Interviewer: The target is a secretion system C-terminal sorting domain-containing protein from a Cryomorphaceae bacterium.

Target sequence: MKADSLGCVVPRCQYVSLPEPEPKTSINLYPNPTHGSFYLQGLQGKTLSLRVYDASGQEVLYQESISEGEAIQLNEQPSGLYMLQLLERGEVLFRKKIVKH

Starting nanobody: QVQLVESGGGLVQPGGSLRLSCAASGFTFSNYNMAWFRQAPGKEREGVSWLFVYWELITYVDSVKDRFTISRHNANNTVYLQMNMLKPEDTAIYYCAAASPDRMGRNLDIFDYWGQGTQVTVSS

Predicted complex (target, then binder):
């Protein structure tokens, strides 16, 4: 089973969207870009865990339970792109790319 | 049920090239995260290359960076690993692996589905 097909190279076919998190999430992440600290707003009492990955796919931060308005720190991490997931009971509820200066 | 079958391995001289293929069958291939791992004799299985769909991220272990390229062709449900400038140290069984769309990370335990492997031997 081998075929080249038009548009099935990485930029077009490889990025078929994942199942979206809840379409109307009220969660905000700020500031983005950040200089090292950022905040999550709109958690609305949910118990969420946090995972952050660097551009190589390595996990650089894990918090089992996050608080509304808590400062989340990437100060010790190099400048670059980071990928954040918020999970409720193992289900991804929110995803965001973070630019750190 | 996802099934992964690797092919394209073989014997090659140092400096040579091979292209590995991983044919997938089952459901929802286009959204699955894909990776290549390898296991040399007497060693633990190690990651080589990863493709994460949602994040639009392709990454490599340092030892193969700039020599290996992962790619995906959704029309035929196949992932490739182009391996150039091969070294004896690249000798291993190469495994294709897949993870559900929301999984992230580079470790073995992230990946739920595995092929049976294809042997690559780099020798004079």
């Amino acid at each position: 089973m081998k075929a080249d097909s038009l548009g099935c190279v990485v930029p077009r076919c490889q990025y078929v969207s994942l199942p979206e998190p809840e379409p109307k999430t009220s969660i905000n992440l700020y500031p983005n870009p950040t200089h090292g600290s950022f905040y999550l707003q709109g958690l609305q009492g949910k118990t969420l865990s946090l995972r952050v990955y660097d551009a190589s796919g390595q996990e650089v931060l894990y918090q089992e339970s996050i608080s509304e308005g808590e400062a989340i720190q990437l100060n010790e991490q190099p400048s670059g792109l980071y990928m954040l997931q918020l999970l409720e009971r193992g289900e991804v509820l929110f995803r965001k790319k973070i630019v750190k200066h | 049920q996802v099934q992964l079958v690797e092919s394209g391995g073989g014997l090659v001289q140092p400096g040579g090239s091979l292209r590995l293929s991983c044919a997938a069958s089952g459901f929802t291939f286009s959204n699955y995260n894909m990776a290549w791992f390898r296991q040399a004799p007497g060693k633990e299985r190690e990651g080589v290359s990863w493709l994460f769909v949602y994040w639009e991220l392709i990454t490599y272990v340092d030892s193969v960076k700039d020599r290996f390229t992962i790619s995906r062709h959704n029309a035929n449900n196949t992932v490739y690993l182009q391996m150039n400038m091969l070294k004896p140290e690249d000798t291993a069984i190469y495994y294709c692996a897949a993870a559900s769309p929301d999984r992230m990370g580079r470790n073995l335990d992230i990946f739920d589905y595995w092929g049976q492997g294809t042997q690559v031997t780099v020798s004079s």

Designer: The structures and binding effects here are model predictions, and experiments might show something different.

Interviewer: Numbering each chain sequentially, what do V53Y and E56I do in the binder's CDR2?

Designer: V53 has no consistent contact, and E56 only grazes target K97. The pair is predicted to diminish binding greatly. No reliable pose emerges, and neither substitution can be singled out.

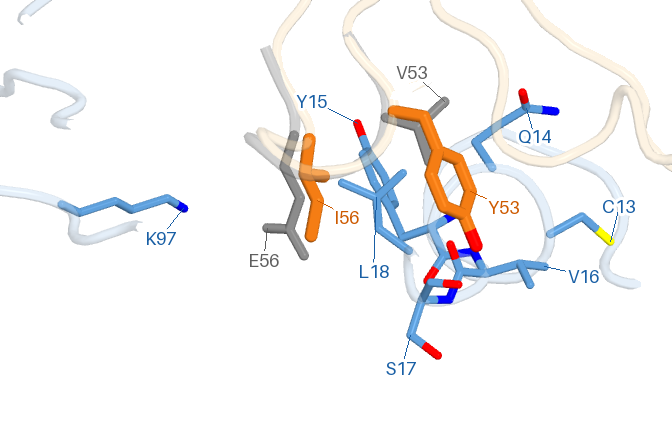
Binder V53Y and E56I overlaid on the earlier pose near target Y15 and K97, with old side chains gray, new ones orange and target residues blue. Throughout, dashed lines are the polar contacts of just the one model drawn; a bond that most other predictions lack is treated as absent in the text.

Interviewer: What about T59L in CDR2?

Designer: T59 rests against target S56 and hydrogen-bonds to its backbone. The modelled interface deteriorates sharply, leaving the binder's placement uncertain. Leucine is bulkier and lacks the hydroxyl that probably anchors this spot.

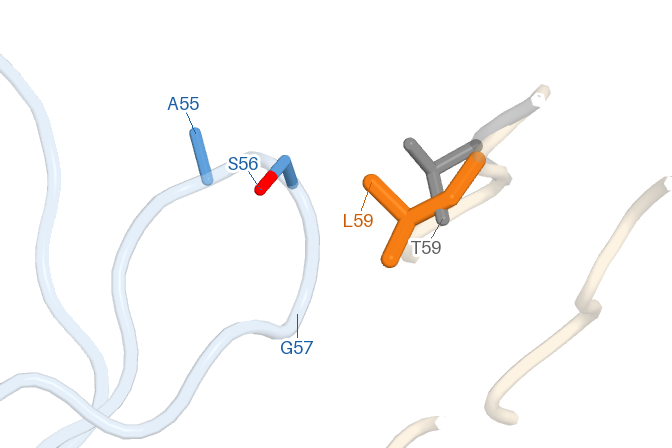
Binder T59L overlaid on the earlier pose beside target A55, S56 and G57.

Interviewer: And S30R, Y54V and P101Y, one in each CDR?

Designer: Only Y54 has a steady contact, against target R95. The combination is expected to hurt badly and yields no dependable pose. Losing an aromatic face against arginine may contribute.

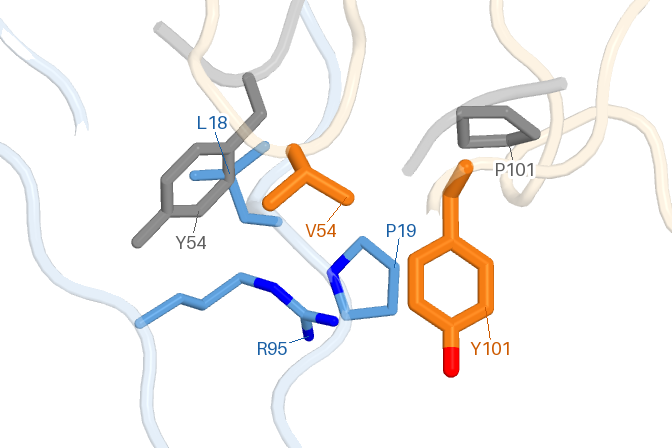
Binder Y54V and P101Y with target L18, P19 and R95.

Interviewer: How does G105M in CDR3 fare?

Designer: G105 brushes target Y53 and G57. Methionine is predicted to diminish binding steeply, with no clear placement. Perhaps there is no room for a side chain, or the loop needs glycine's flexibility.

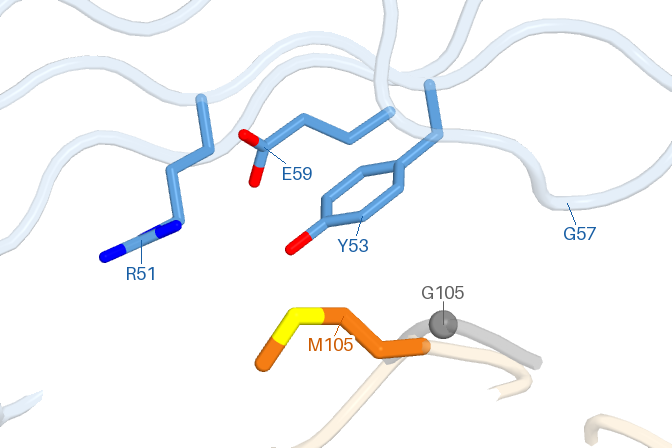
Binder G105M overlaid on the earlier pose near target Y53 and G57.

Interviewer: What does N107D do in the same loop?

Designer: N107 makes no lasting target contact. The modelled interface improves, making this the best design so far. D107 has no steady contact either, but the binder shifts and its Y54 meets target E22. The effect may be indirect, through charge or loop shape.

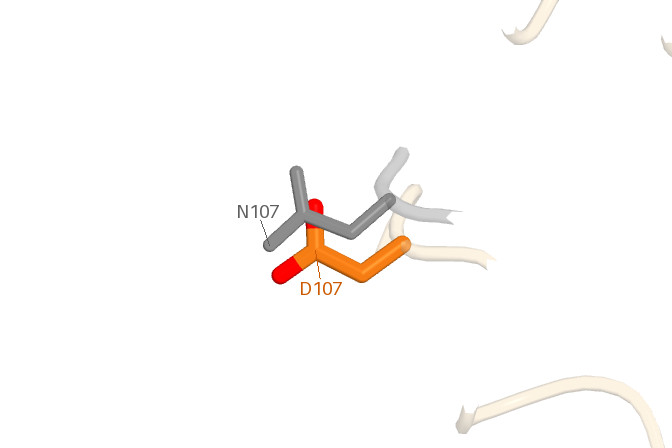
Binder N107D, with no target residue close enough to draw.

Interviewer: From there, what about N31F with T59I?

Designer: N31, in CDR1, skims target P19 and E20, while T59 bonds to the backbone of target S56. This variant is expected to hurt severely and has no convincing pose. Isoleucine keeps threonine's branching without its hydroxyl, a plausible cause, though N31F may contribute.

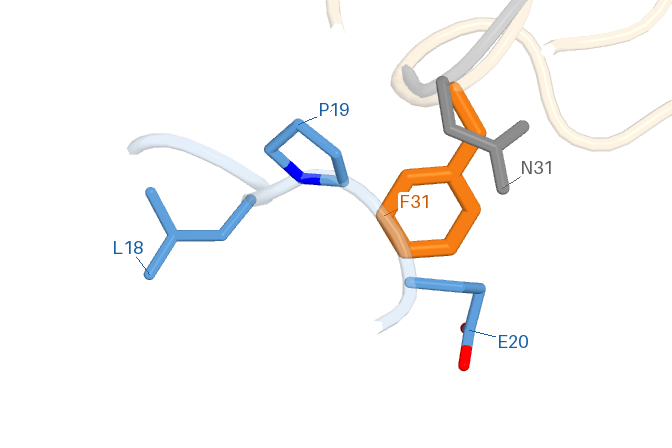
Binder N31F overlaid on the earlier pose near target L18, P19 and E20.

Interviewer: And W55E in CDR2?

Designer: W55 lies against target M83, R95, K96 and K97, with a backbone hydrogen bond to that last lysine. The modelled interface deteriorates drastically, and the binder cannot be placed reliably. Despite the nearby positive charges, the site seems to favor a broad ring against methionine and the basic residues' hydrocarbon stems.

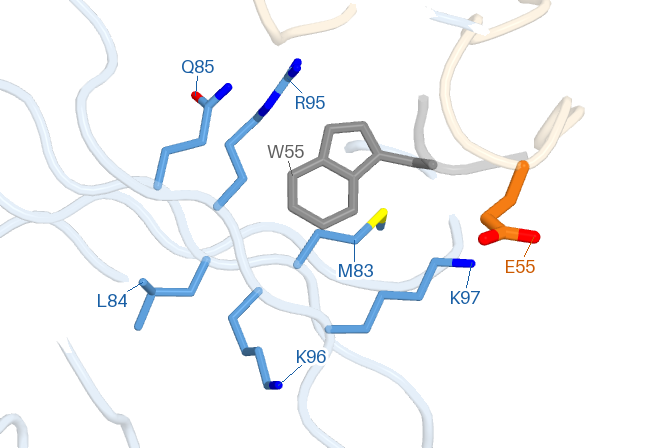
Binder W55E overlaid on the earlier pose among target M83, R95, K96 and K97.

Interviewer: What happens with T59Q?

Designer: T59 still touches target S56 and bonds to its backbone. Glutamine is predicted to diminish binding greatly, with no trustworthy pose. It can hydrogen-bond but is longer, so together with leucine and isoleucine it suggests a need for something both short and polar.

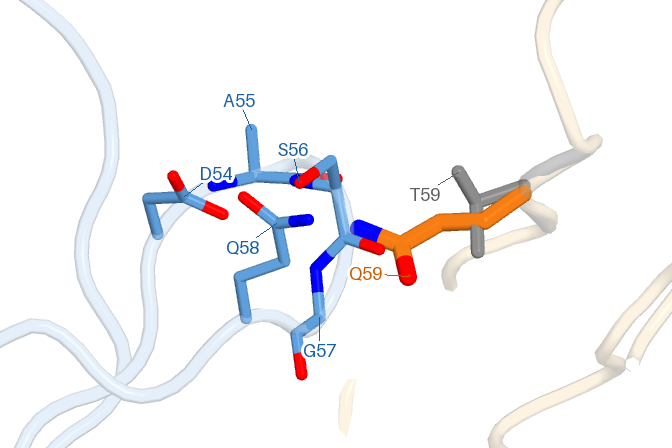
Binder T59Q overlaid on the earlier pose beside target A55, S56 and G57.

Interviewer: How about A99V and P101D in CDR3?

Designer: A99 has no regular contact, and P101 now has a backbone hydrogen bond with target R95. The pair is expected to help, and both are carried forward. V99 gains no steady contact, and D101 keeps the backbone bond. The pose shifts, costing T59 its bond to target S56 and binder M104 its contact with target M83. Aspartate may suit the nearby arginine, but the contacts don't explain the gain.

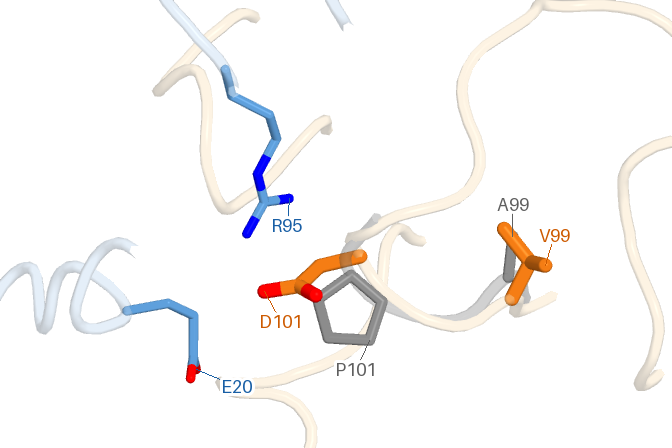
Binder A99V and P101D with target E20 and R95.

Interviewer: What do D102S, I110V and F111Y do, all in CDR3?

Designer: D102 touches target V92 and has a backbone hydrogen bond with target Q85; the other two lack steady contacts. Together they are predicted to boost binding, giving the best design so far.

S102 keeps the bond but leaves target V92, while V110 and Y111 stay uninvolved. In the shifted pose, D101 forms a salt bridge with target R95, and W55 touches and hydrogen-bonds to target Q85. W55 gives up its backbone bond with target K97, and binder R106 loses one bond to target S56. The gains plausibly outweigh the losses, though no single substitution can take credit.

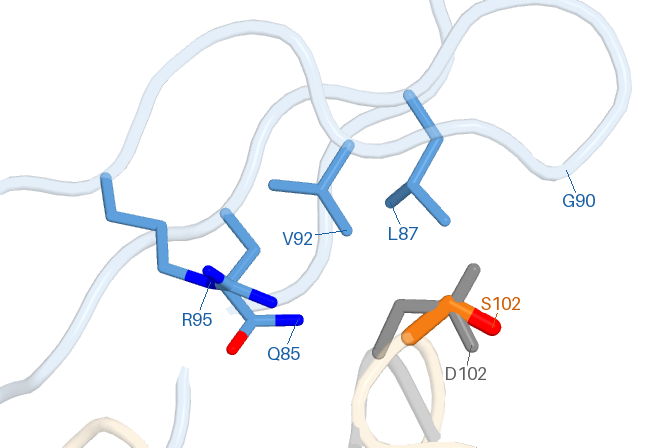
Binder D102S near target Q85 and V92, with the old binder overlaid on the new pose.

Interviewer: And L108P?

Designer: L108, in CDR3, has no persistent target contact. Predicted binding is essentially unchanged, so leucine stays. The pose moves, but proline finds no steady contact either, which may explain the tolerance.

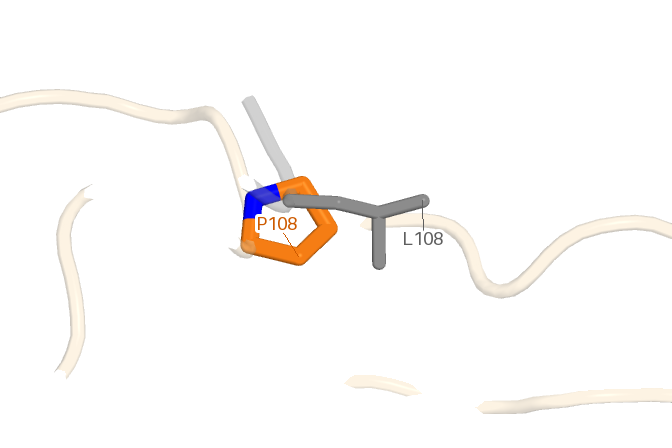
Binder L108P, with no target residue near enough to show.

Interviewer: What about Y54H?

Designer: Y54 leans on target R95. With histidine, the modelled interface deteriorates markedly. Yet H54 still touches that arginine in a shifted pose and even hydrogen-bonds to it. Tyrosine's larger ring may matter more than an added bond.

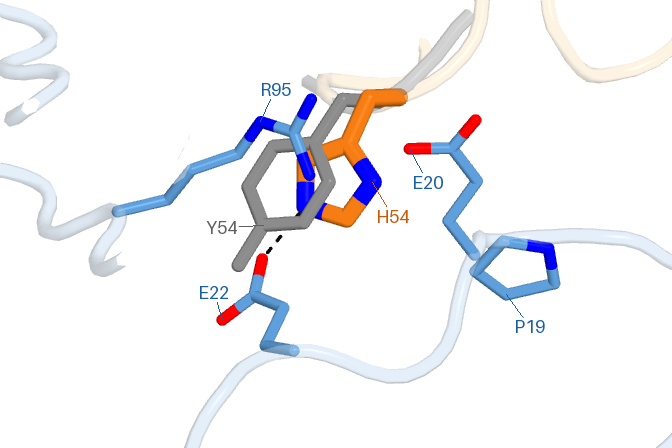
Binder Y54H near target E22 and R95, with the old binder overlaid on the new pose.

Interviewer: How do Y54W, W55Q and R106S fare together?

Designer: Y54 contacts target R95, and W55 covers target M83, Q85 and R95 through K97. R106, in CDR3, lies along target S56 through Q58, bonding to the serine's backbone. The trio is expected to hurt greatly, and no credible pose remains. Disturbing three contact points is probably too much, though their shares are unknown.

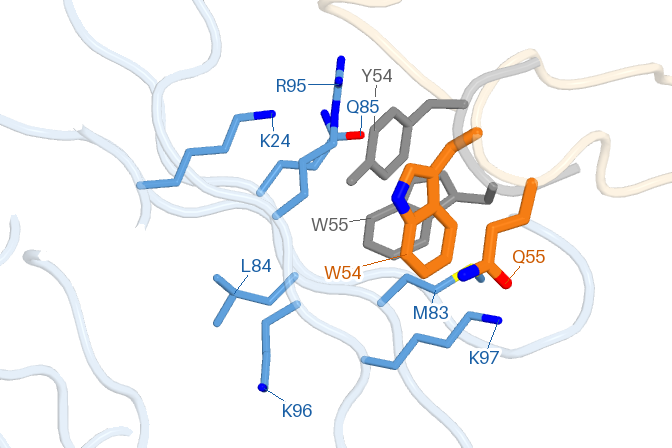
Binder Y54W and W55Q overlaid on the earlier pose near target M83, Q85 and R95.

Interviewer: What does Y54I do?

Designer: It replaces the ring against target R95, and is predicted to diminish binding sharply. I54 still reaches the arginine, but the binder moves and its R106 no longer nestles against target S56. Hydrophobic contact alone apparently cannot replace tyrosine.

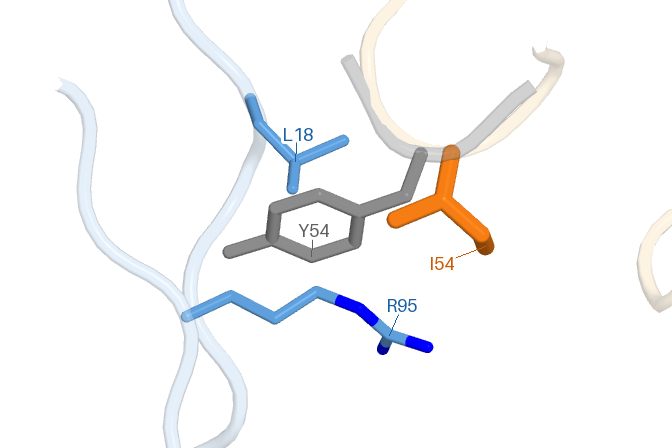
Binder Y54I near target L18 and R95, with the old binder overlaid on the new pose.

Interviewer: And L57F, R103T and D107Y?

Designer: L57, in CDR2, touches target M83. In CDR3, R103 lies against target R51 despite their like charges, and D107 grazes target Q58. The modelled interface deteriorates severely, leaving no dependable placement. Any relief from charge repulsion may be outweighed by lost packing or the bulkier rings.

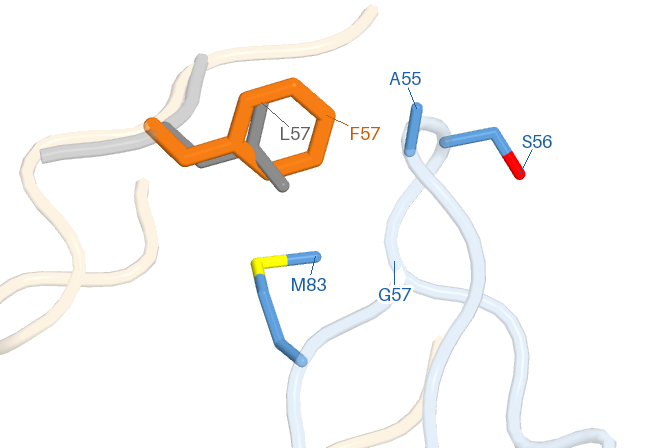
Binder L57F overlaid on the earlier pose near target A55 and M83.

Interviewer: What about W55D?

Designer: W55 spans target M83, Q85 and R95 through K97, hydrogen-bonding to the glutamine. Aspartate is expected to hurt badly, with no reliable pose. Like glutamate, it probably cannot replace the ring's broad surface.

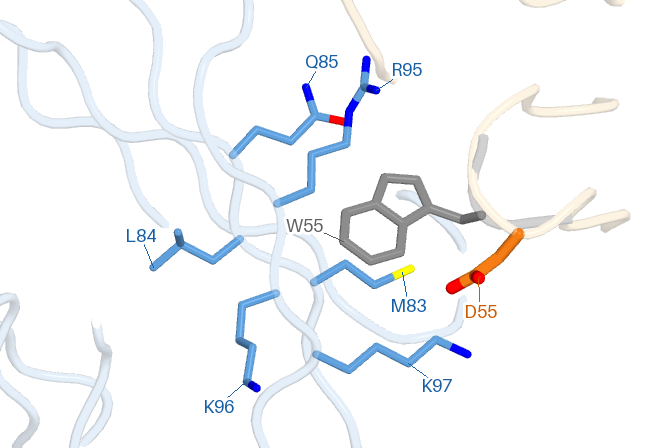
Binder W55D overlaid on the earlier pose among target M83, Q85, R95 and K97.

Interviewer: Which design is best overall?

Designer: The one carrying A99V, P101D, D102S, N107D, I110V and F111Y. Together these are predicted to boost binding greatly over the start, with moderate confidence in the modelled interface.

Final sequence: QVQLVESGGGLVQPGGSLRLSCAASGFTFSNYNMAWFRQAPGKEREGVSWLFVYWELITYVDSVKDRFTISRHNANNTVYLQMNMLKPEDTAIYYCAAVSDSRMGRDLDVYDYWGQGTQVTVSS

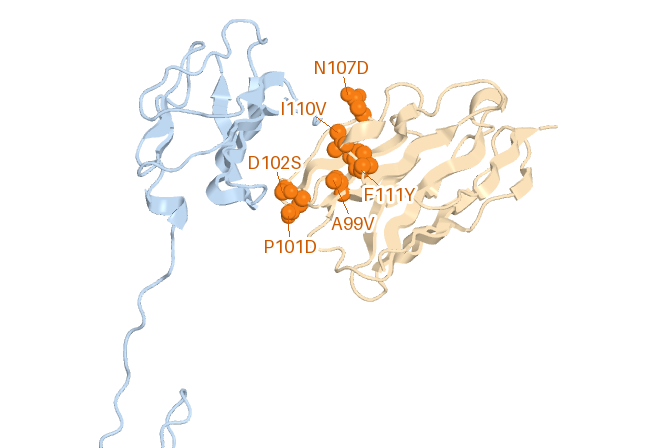
The whole final complex, with the target pale blue, the binder pale orange and side chains that differ from the start as orange spheres.

Interviewer: So what does this target want from a binder?

Designer: In CDR2, the predictions favor tyrosine at 54 against target R95, and tryptophan at 55 across the target strands bearing M83, Q85 and R95 through K97. They favor short, polar threonine at 59, which in the final design again bonds to the backbone of target S56. Binder F52 and L57 add hydrophobic contact with target G57 and M83, respectively.

In CDR3, they favor aspartate at 101 pairing with target R95 and serine at 102 keeping a backbone bond with target Q85, though both arrive alongside other substitutions. Binder M104 covers target Y53 and G57, while R106 follows the target's S56 loop. Glycine is preferred at 105, and aspartate at 107 seems to help indirectly.

The predictions argue against acids at 55, histidine or aliphatic residues at 54, larger side chains at 59 and bulk at 105. They favor preserving CDR2 while tuning CDR3.